A small helical binder faces a mixed chemical problem on the DUF2383 domain-containing protein from Xanthomonadales. The site lies on helices where greasy and aromatic side chains sit beside charged and polar ones, and any partner must compete with water for that surface.

Target sequence: MSTTSNLKDLIELLNDGEKFYDEAATKVKTAAYADLFRRMARQKQAIASDLSARLAAYGETAPQGGTMLGSLRKFYTDMRASMTKDNEAVYVGQLEQTEDRILEAFRDDLTQSEDMELRRIAERHYPDLKRTHDEMRDLKRRLAA

Starting minibinder, 63 residues: SLEEEADKIIEEFLEKARKIGITDEADALKALIELFEEMGPPKSELAKLVFKMAKERYEKLKQ

The predicted pose of the binder on its target:
């Protein structure tokens, strides 16, 4: 796939993640989790902003929203959370899966790009993205235990 | 009844799907089934029943 097509897809995925984290932060009772989710939303927003700026350098317009499937996924997650007393585990689980998808796309599309500026964006964000992905994985495992 | 609750939940999902443009019921049920499969086996009895009933309804529409 082309560089600009990959960027648009990744920006949409990041926009899905940002909105999902912001909404989940309003649904969980543990303040530390809500704070973490808001930080994750800002992280996704910052990455999407850098990619959108690079996309504009190609003369393309960044997508402003997420995907139809992302909207259904959020609705599904709220629905599943309502079926159990441990709703925090449901939100963390789905958010961690979203982190997996973002990290994989980030690695596949940016770190190996022929565009040096995209590689620089990747180098700037990847250490934090990997660390926060691992934090969500560890939290998911603790809540599943 | 638990079956009535599960049926209501499926109908709510189908309504959400229609509102965002997925108007074919089989397509919406397939999306619901795939979301269940991604998340892993449901633990609560209600969630297990919703998943089972969604699959049954999907299979009937395929015939």
């Amino acid at each position: 796939m082309s560089t600009t097509s990959n960027l648009k897809d990744l920006i949409e995925l990041l926009n899905d993640g940002e909105k999902f984290y912001d909404e989940a932060a309003t649904k969980v009772k543990t303040a530390a989790y809500a704070d973490l989710f808001r930080r994750m939303a800002r992280q996704k927003q910052a990455i999407a902003s850098d990619l959108s700026a690079r996309l504009a350098a190609y003369g393309e317009t960044a997508p402003q929203g997420g995907t139809m499937l992302g909207s259904l996924r959020k609705f599904y997650t709220d629905m599943r959370a309502s079926m159990t007393k441990d709703n925090e585990a449901v939100y963390v689980g789905q958010l961690e899966q979203t982190e997996d998808r973002i990290l994989e796309a980030f690695r596949d599309d940016l770190t190996q790009s022929e565009d040096m500026e995209l590689r620089r964006i990747a180098e700037r964000h990847y250490p934090d993205l990997k660390r926060t992905h691992d934090e969500m994985r560890d939290l998911k495992r603790r809540l599943a235990a | 009844s638990l079956e009535e609750e599960a049926d209501k939940i499926i109908e709510e999902f189908l309504e959400k799907a229609r509102k965002i443009g997925i108007t074919d019921e089989a397509d919406a049920l397939k999306a619901l089934i795939e979301l269940f499969e991604e998340m892993g086996p449901p633990k609560s009895e209600l969630a297990k029943l919703v998943f089972k009933m969604a699959k049954e309804r999907y299979e009937k529409l395929k015939q």

All structures and binding effects here are computed, not measured, so however reasonable they look, they remain predictions. Each step makes one or more substitutions in the binder and is compared with its parent, the best design up to that point.

## Step 1: F13W

Problem: Binder Phe13, in helix 1, lies against target Leu72, Phe75 and Met79. What does F13W do?

Solution: It is predicted to be tolerated, and the parent stays. Trp13 keeps Leu72 and Phe75 and trades Met79 for target Tyr76, while binder Val50 reaches target Met83. The patch seems to accept a larger ring without rewarding it.

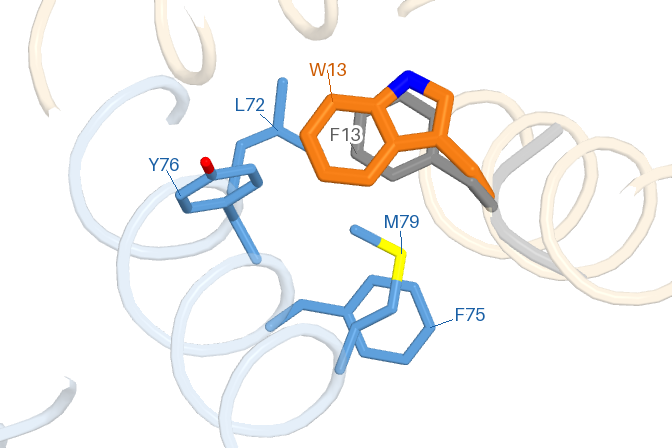
F13W, with the old side chain gray, the new one orange, and target Leu72, Phe75, Tyr76 and Met79 blue. Only one of the repeated predictions is pictured each time, with dashes for its possible hydrogen bonds; some don't hold up in repeat predictions, and the text doesn't count them.

## Step 2: L35A

Problem: In helix 2, binder Leu35 rests on target Arg73 and Tyr76. How does L35A fare?

Solution: The modelled interaction gets far weaker, and no reliable binding arrangement emerges. Alanine is probably too short to cover the tyrosine ring and the arginine's hydrocarbon stem.

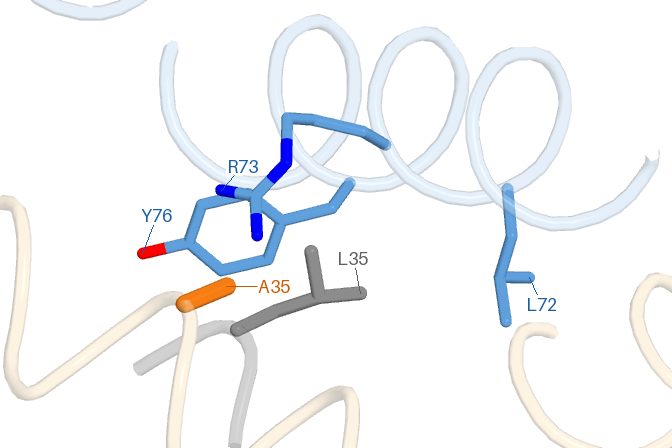
L35A beside target Leu72, Arg73 and Tyr76.

## Step 3: L32P and L35F

Problem: Binder Leu32 and Leu35 share target Tyr76, and Leu35 also meets Arg73. What follows from L32P with L35F?

Solution: The pair is predicted to be damaging, and the binder's placement becomes uncertain. Proline may disturb helix 2 and phenylalanine may crowd the interface, but their effects cannot be separated.

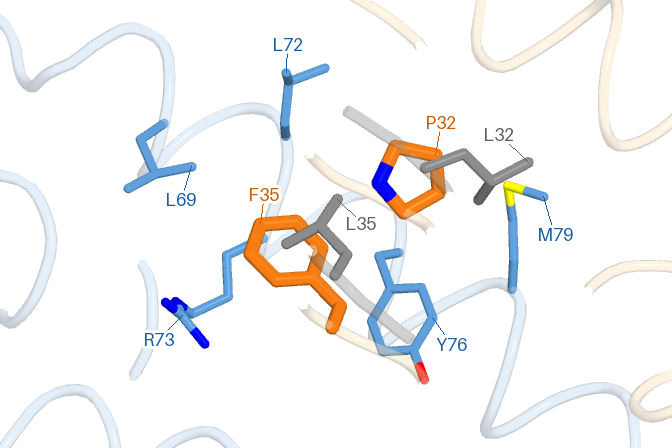
L32P and L35F with target Leu69, Leu72, Arg73, Tyr76 and Met79.

## Step 4: F13V, I20L and F36M

Problem: Binder Phe13 touches target Leu72, Phe75 and Met79; Ile20, also in helix 1, touches Met68 and Leu72; Phe36, in helix 2, touches Tyr76 and Arg80. What do F13V, I20L and F36M do together?

Solution: The modelled interaction holds about steady, so the parent remains. Val13 keeps only Phe75, Met36 keeps only Tyr76, and Leu20 adds target Ser71. Among other shifts, binder Lys16 and Ala17 reach Leu72, which may offset the lost aromatic packing.

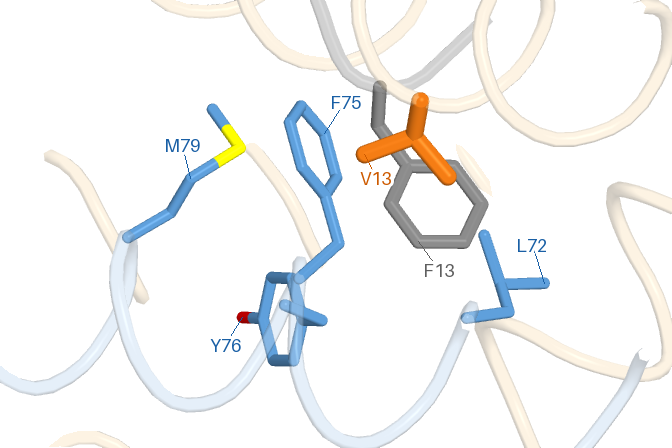
F13V with target Leu72, Phe75, Tyr76 and Met79.

## Step 5: E38Q and A47S

Problem: Binder loop residue Glu38 forms a salt bridge with target Arg73 and a backbone hydrogen bond to Gln97. Ala47, in binder helix 3, grazes target Arg80 and Met83. What happens with E38Q and A47S?

Solution: The modelled interaction gets weaker, with no dependable pose. Neutralizing the charge that pairs with Arg73 is a plausible cause, although the serine could also contribute.

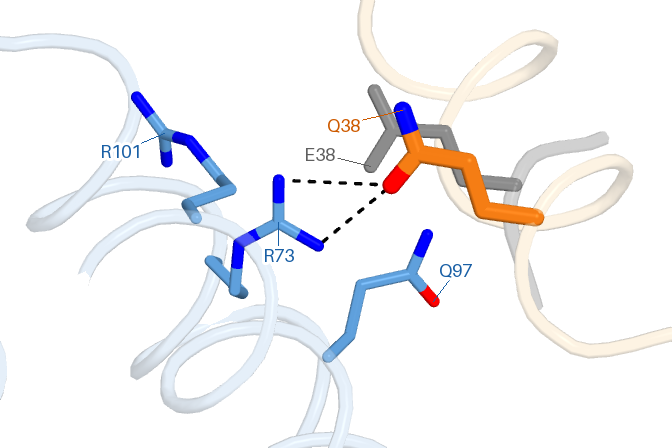
E38Q near target Arg73, Gln97 and Arg101.

## Step 6: L32F and F36R

Problem: Binder Leu32 and Phe36 both press on target Tyr76, with Phe36 also against Arg80. How do L32F and F36R fare?

Solution: They are predicted to be severely damaging, and the complex cannot be modelled with confidence. Arg36 would bring positive charge close to target Arg80, and Phe32 may be too bulky. Either or both could be responsible.

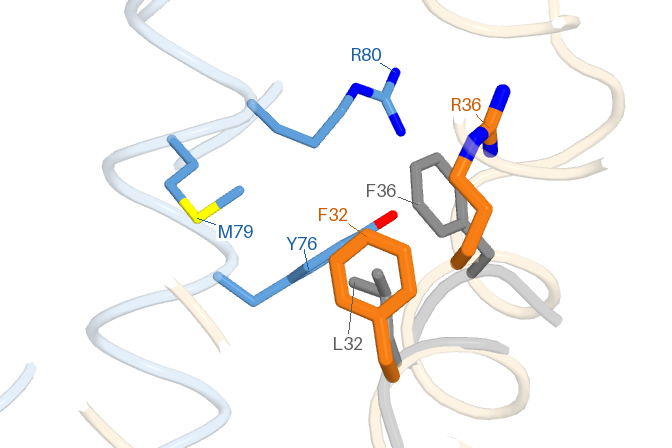
L32F and F36R beside target Tyr76, Met79 and Arg80.

## Step 7: A47N

Problem: Binder Ala47 makes only glancing contact with target Arg80 and Met83. What is the effect of A47N?

Solution: This substitution is predicted to be damaging, leaving no trustworthy pose. A light contact may still mark a tight space, where a larger, polar side chain fits poorly.

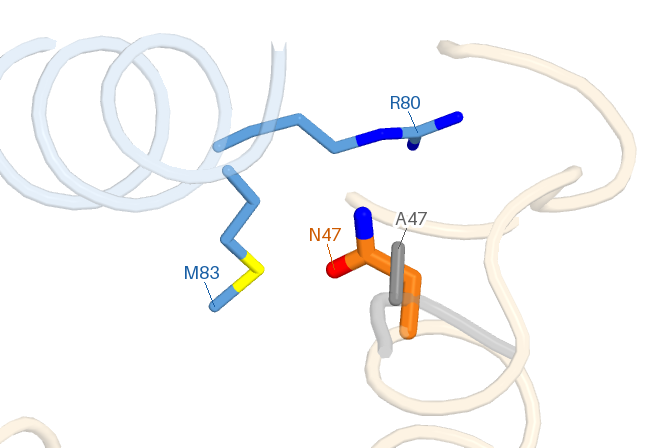
A47N with target Arg80 and Met83.

## Step 8: I9K

Problem: Binder Ile9, in helix 1, sits against target Met79 and Met83. What does I9K do?

Solution: The modelled interaction gets stronger, and this design becomes the parent. Lys9 retains both methionines and hydrogen-bonds to target Ser82, while binder Ala47 settles against Met83. Lysine's long stem likely preserves the greasy contact as its amine reaches a polar partner.

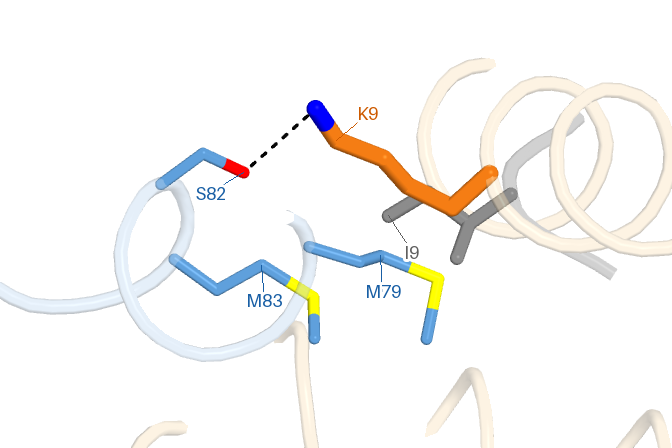
I9K near target Met79, Ser82 and Met83.

## Step 9: A31T and P42Q

Problem: Binder Ala31, in helix 2, skims target Leu72, and loop residue Pro42 skims target Arg80. What comes of A31T with P42Q?

Solution: The combination is predicted to be advantageous, and both substitutions are carried forward. Binder Thr31, Ala17 and Ile22 now close around Leu72, though Ala47 loses target Met83. Gln42 still only brushes Arg80. Fuller burial of Leu72 may explain the gain, but neither substitution is tested alone here.

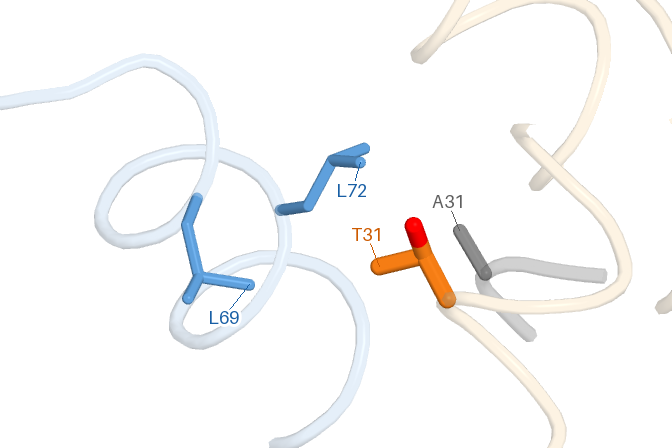
A31T beside target Leu69 and Leu72.

## Step 10: A17W, I22S and L32I

Problem: Binder Ala17 in helix 1 contacts target Leu72, loop residue Ile22 contacts Met68 and Leu72, and Leu32 contacts Tyr76. How do A17W, I22S and L32I fare?

Solution: A much weaker modelled interaction results, with no clear placement of the binder. Tryptophan may overfill the space by Leu72, serine gives up hydrophobic surface, and isoleucine branches differently from leucine. Their individual shares are unknown.

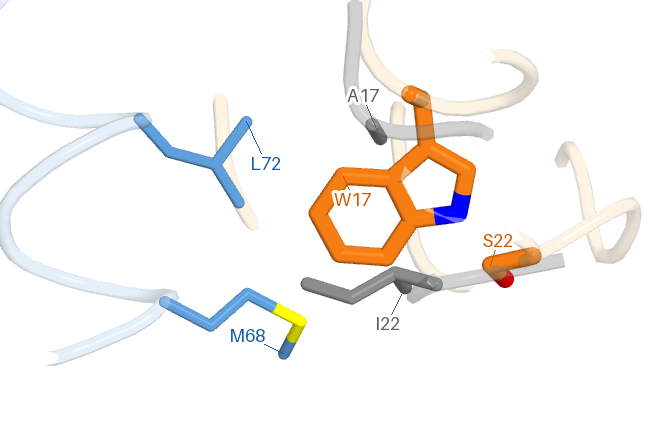
A17W and I22S with target Met68 and Leu72.

## Step 11: M39L

Problem: Binder loop residue Met39 lies among target Tyr76, Arg80, Val90 and Gln94. What does M39L do?

Solution: It is predicted to be damaging. The binder adopts a different pose in which Leu39 has no consistent target partner. Branched leucine may be unable to follow methionine's flexible path, and no other substitution compensates.

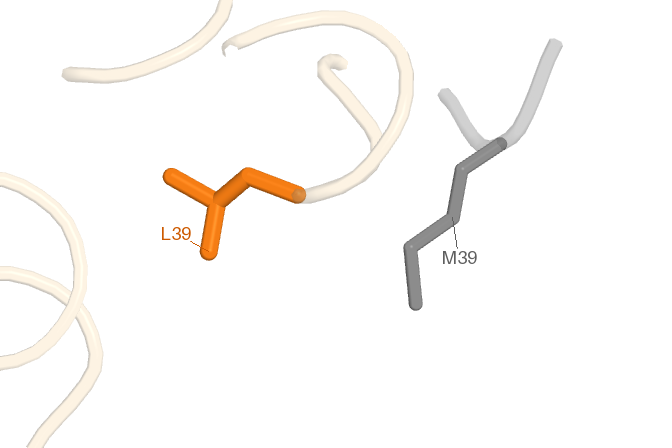
M39L, with the old binder laid onto the new pose.

## Step 12: I20V

Problem: Binder Ile20 leans on target Met68 and Leu72. What happens with I20V?

Solution: The change is predicted to be tolerated but is not adopted. Val20 keeps both partners, which probably explains the result, even though binder Ile22 and Thr31 lose Leu72 and Glu38 loses its backbone hydrogen bond to target Gln97.

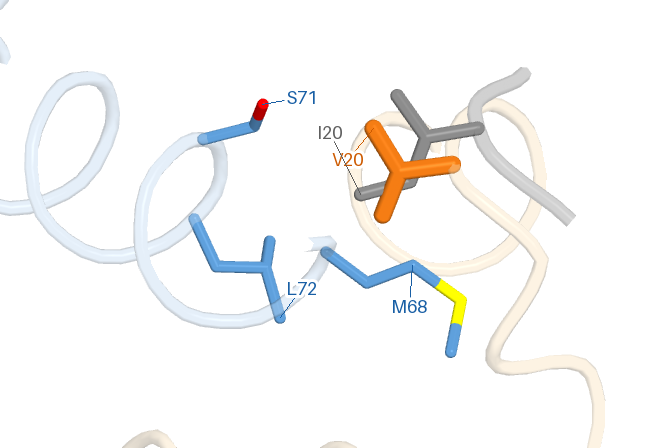
I20V near target Met68, Ser71 and Leu72.

## Step 13: I20V, M39G and G40D

Problem: Binder Ile20 meets target Met68 and Leu72, Met39 meets Tyr76, Arg80, Val90 and Gln94, and neighboring Gly40 makes a backbone hydrogen bond to Arg80. What do I20V, M39G and G40D do together?

Solution: The modelled interaction gets stronger, and all three enter the parent. Asp40 hydrogen-bonds to Tyr76 and forms a salt bridge with Arg80. Gly39 has no lasting contact, Val20 only grazes target Met68 and Ser71, and binder Thr31 loses Leu72. The polar bonds plausibly outweigh the lost packing, perhaps helped by glycine's flexibility, though this step cannot assign credit.

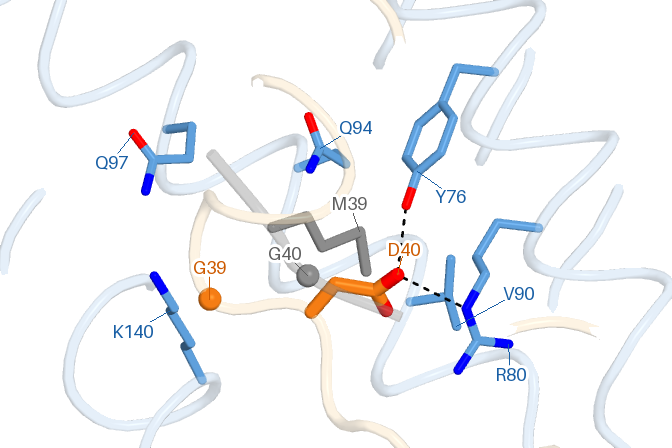
M39G and G40D with target Tyr76, Arg80, Val90, Gln94, Gln97 and Lys140.

## Step 14: Q42P

Problem: Binder Gln42 now has no regular target partner. What is the effect of Q42P?

Solution: The modelled interaction is about unchanged, and the parent keeps glutamine. Pro42 brushes target Arg80, binder Phe36 replaces Ala47 against that arginine, and binder Ser44 loses its packing against target Met83. Position 42 appears to matter little in this parent.

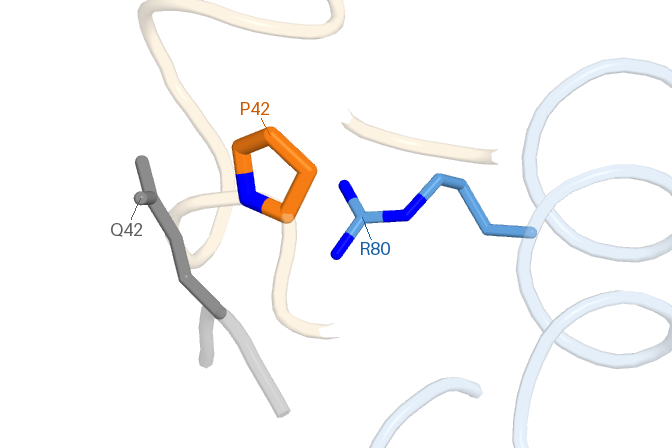
Q42P beside target Arg80.

## Step 15: D40G

Problem: Binder Asp40 hydrogen-bonds to target Tyr76 and pairs with Arg80. How does D40G fare?

Solution: The modelled interaction gets weaker. Gly40 makes neither bond, and new contacts from binder Lys9, Glu12 and Phe36 to target Ser82, Phe75 and Arg80, respectively, do not make up the difference. This single substitution supports a contribution from the aspartate itself.

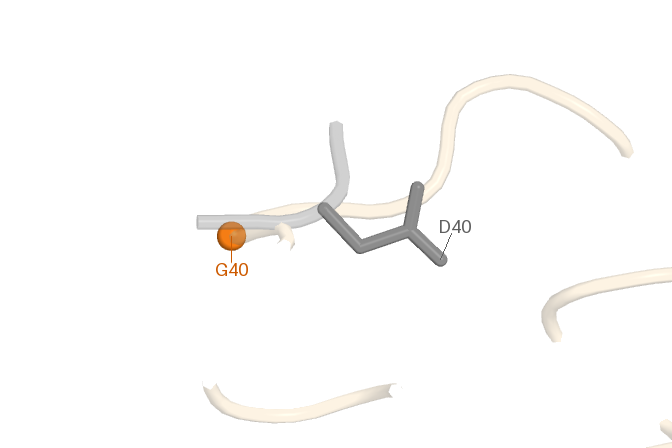
D40G, with the old binder superimposed on the new pose.

## Step 16: L35F and K43A

Problem: Binder Leu35 covers target Arg73 and Tyr76, while loop residue Lys43 lightly meets target Arg80, Leu143 and Ala144. What follows from L35F with K43A?

Solution: Together they are predicted to be damaging. Phe35 keeps both partners and adds target Leu69 and Leu72, while Ala43 only skims Arg80. Broader contact need not mean a better fit, although losing the lysine could equally be the cause.

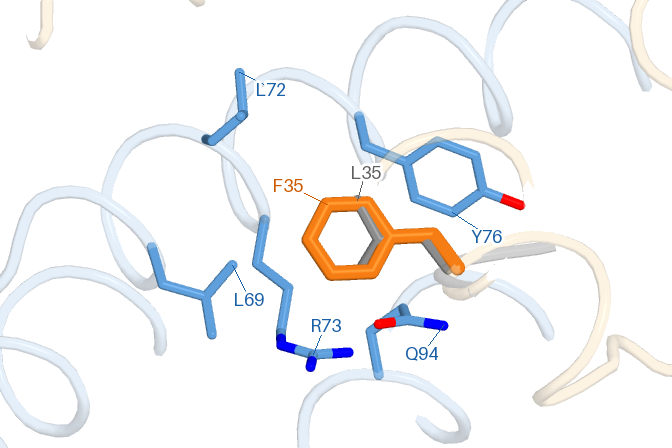
L35F among target Leu69, Leu72, Arg73, Tyr76 and Gln94.

## Step 17: K43M

Problem: Binder Lys43 sits at the fringe of target Arg80, Leu143 and Ala144. What does K43M do?

Solution: The modelled interaction weakens. Met43 grazes only Arg80, binder Glu38 loses a salt bridge with target Arg101, and Ser44 no longer lies against target Met83. Lysine's charge may suit the nearby end of the target chain, but its faint contacts do not settle the reason.

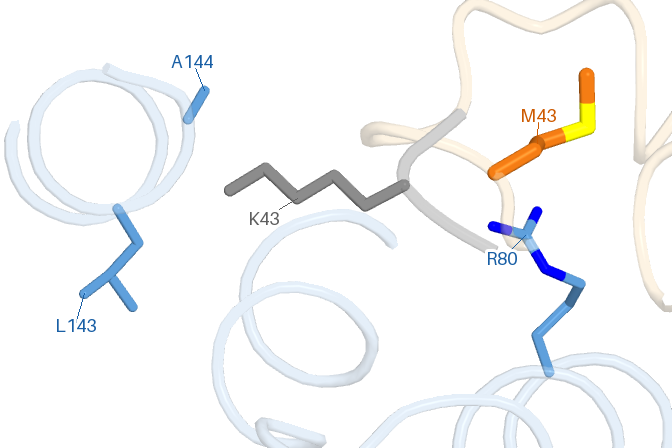
K43M near target Arg80, Leu143 and Ala144.

## Step 18: D7E, K16E and D40E

Problem: In binder helix 1, Asp7 has no stable target contact and Lys16 lies across target Leu72 and Phe75. Binder Asp40 bonds to Tyr76 and Arg80. How do D7E, K16E and D40E fare?

Solution: The set is predicted to be damaging. Glu7 stays free of the target and Glu16 keeps both partners, but Glu40 loses both bonds and merely brushes target Arg80 and Lys140. The extra methylene probably misplaces the carboxylate, though the charge reversal at position 16 may also count.

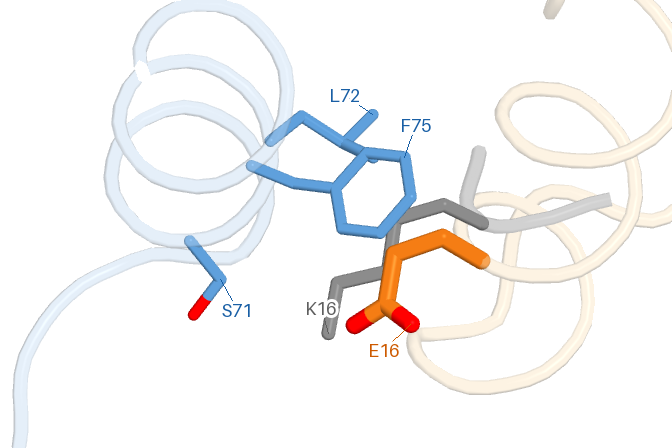
K16E beside target Ser71, Leu72 and Phe75.

## What the target wants

The best design comes from step 13 and carries I9K, I20V, A31T, M39G, G40D and P42Q. Its interface is confidently predicted, and its modelled interaction is far stronger than that of the start.

Final sequence: SLEEEADKKIEEFLEKARKVGITDEADALKTLIELFEEGDPQKSELAKLVFKMAKERYEKLKQ

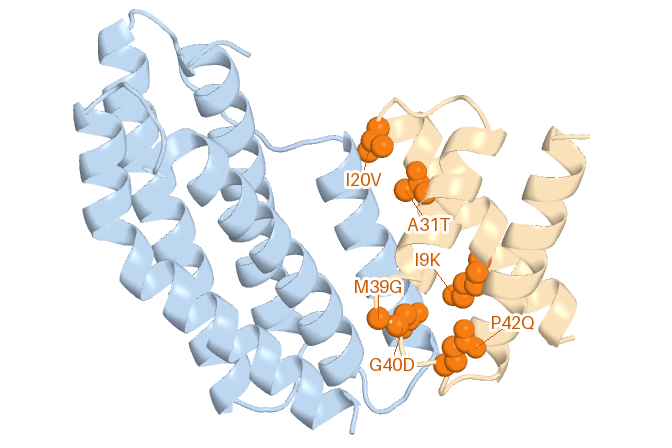
The final complex, with the target pale blue, the binder pale orange and side chains that differ from the start as orange spheres.

The predictions favor a hydrophobic face over target Leu72, Phe75 and Tyr76, supplied by binder Phe13, Ala17, Leu32, Leu35, Phe36 and the stem of Lys16. Leu35 has the clearest individual support, whereas positions 13 and 20 accept other nonpolar side chains. Near target Met79 and Met83, lysine is preferred to isoleucine at binder position 9, although its hydrogen bond to Ser82 does not persist in the final model. Binder Ser44 and Leu46 complete the cover of Met83.

In the binder loop, the predictions favor acids facing the target's arginines: Glu38 for Arg73 and Arg101, and the shorter Asp40 for Arg80 and the hydroxyl of Tyr76. They also favor keeping lysine at 43 and a small alanine at 47.

The models argue against trimming binder Leu35 to alanine, removing Asp40, or replacing Met39 without a compensating contact. Proline in helix 2, arginine at 36, tryptophan at 17, glutamine at 38 and glutamate at 40 also look risky, though each appears only alongside other substitutions.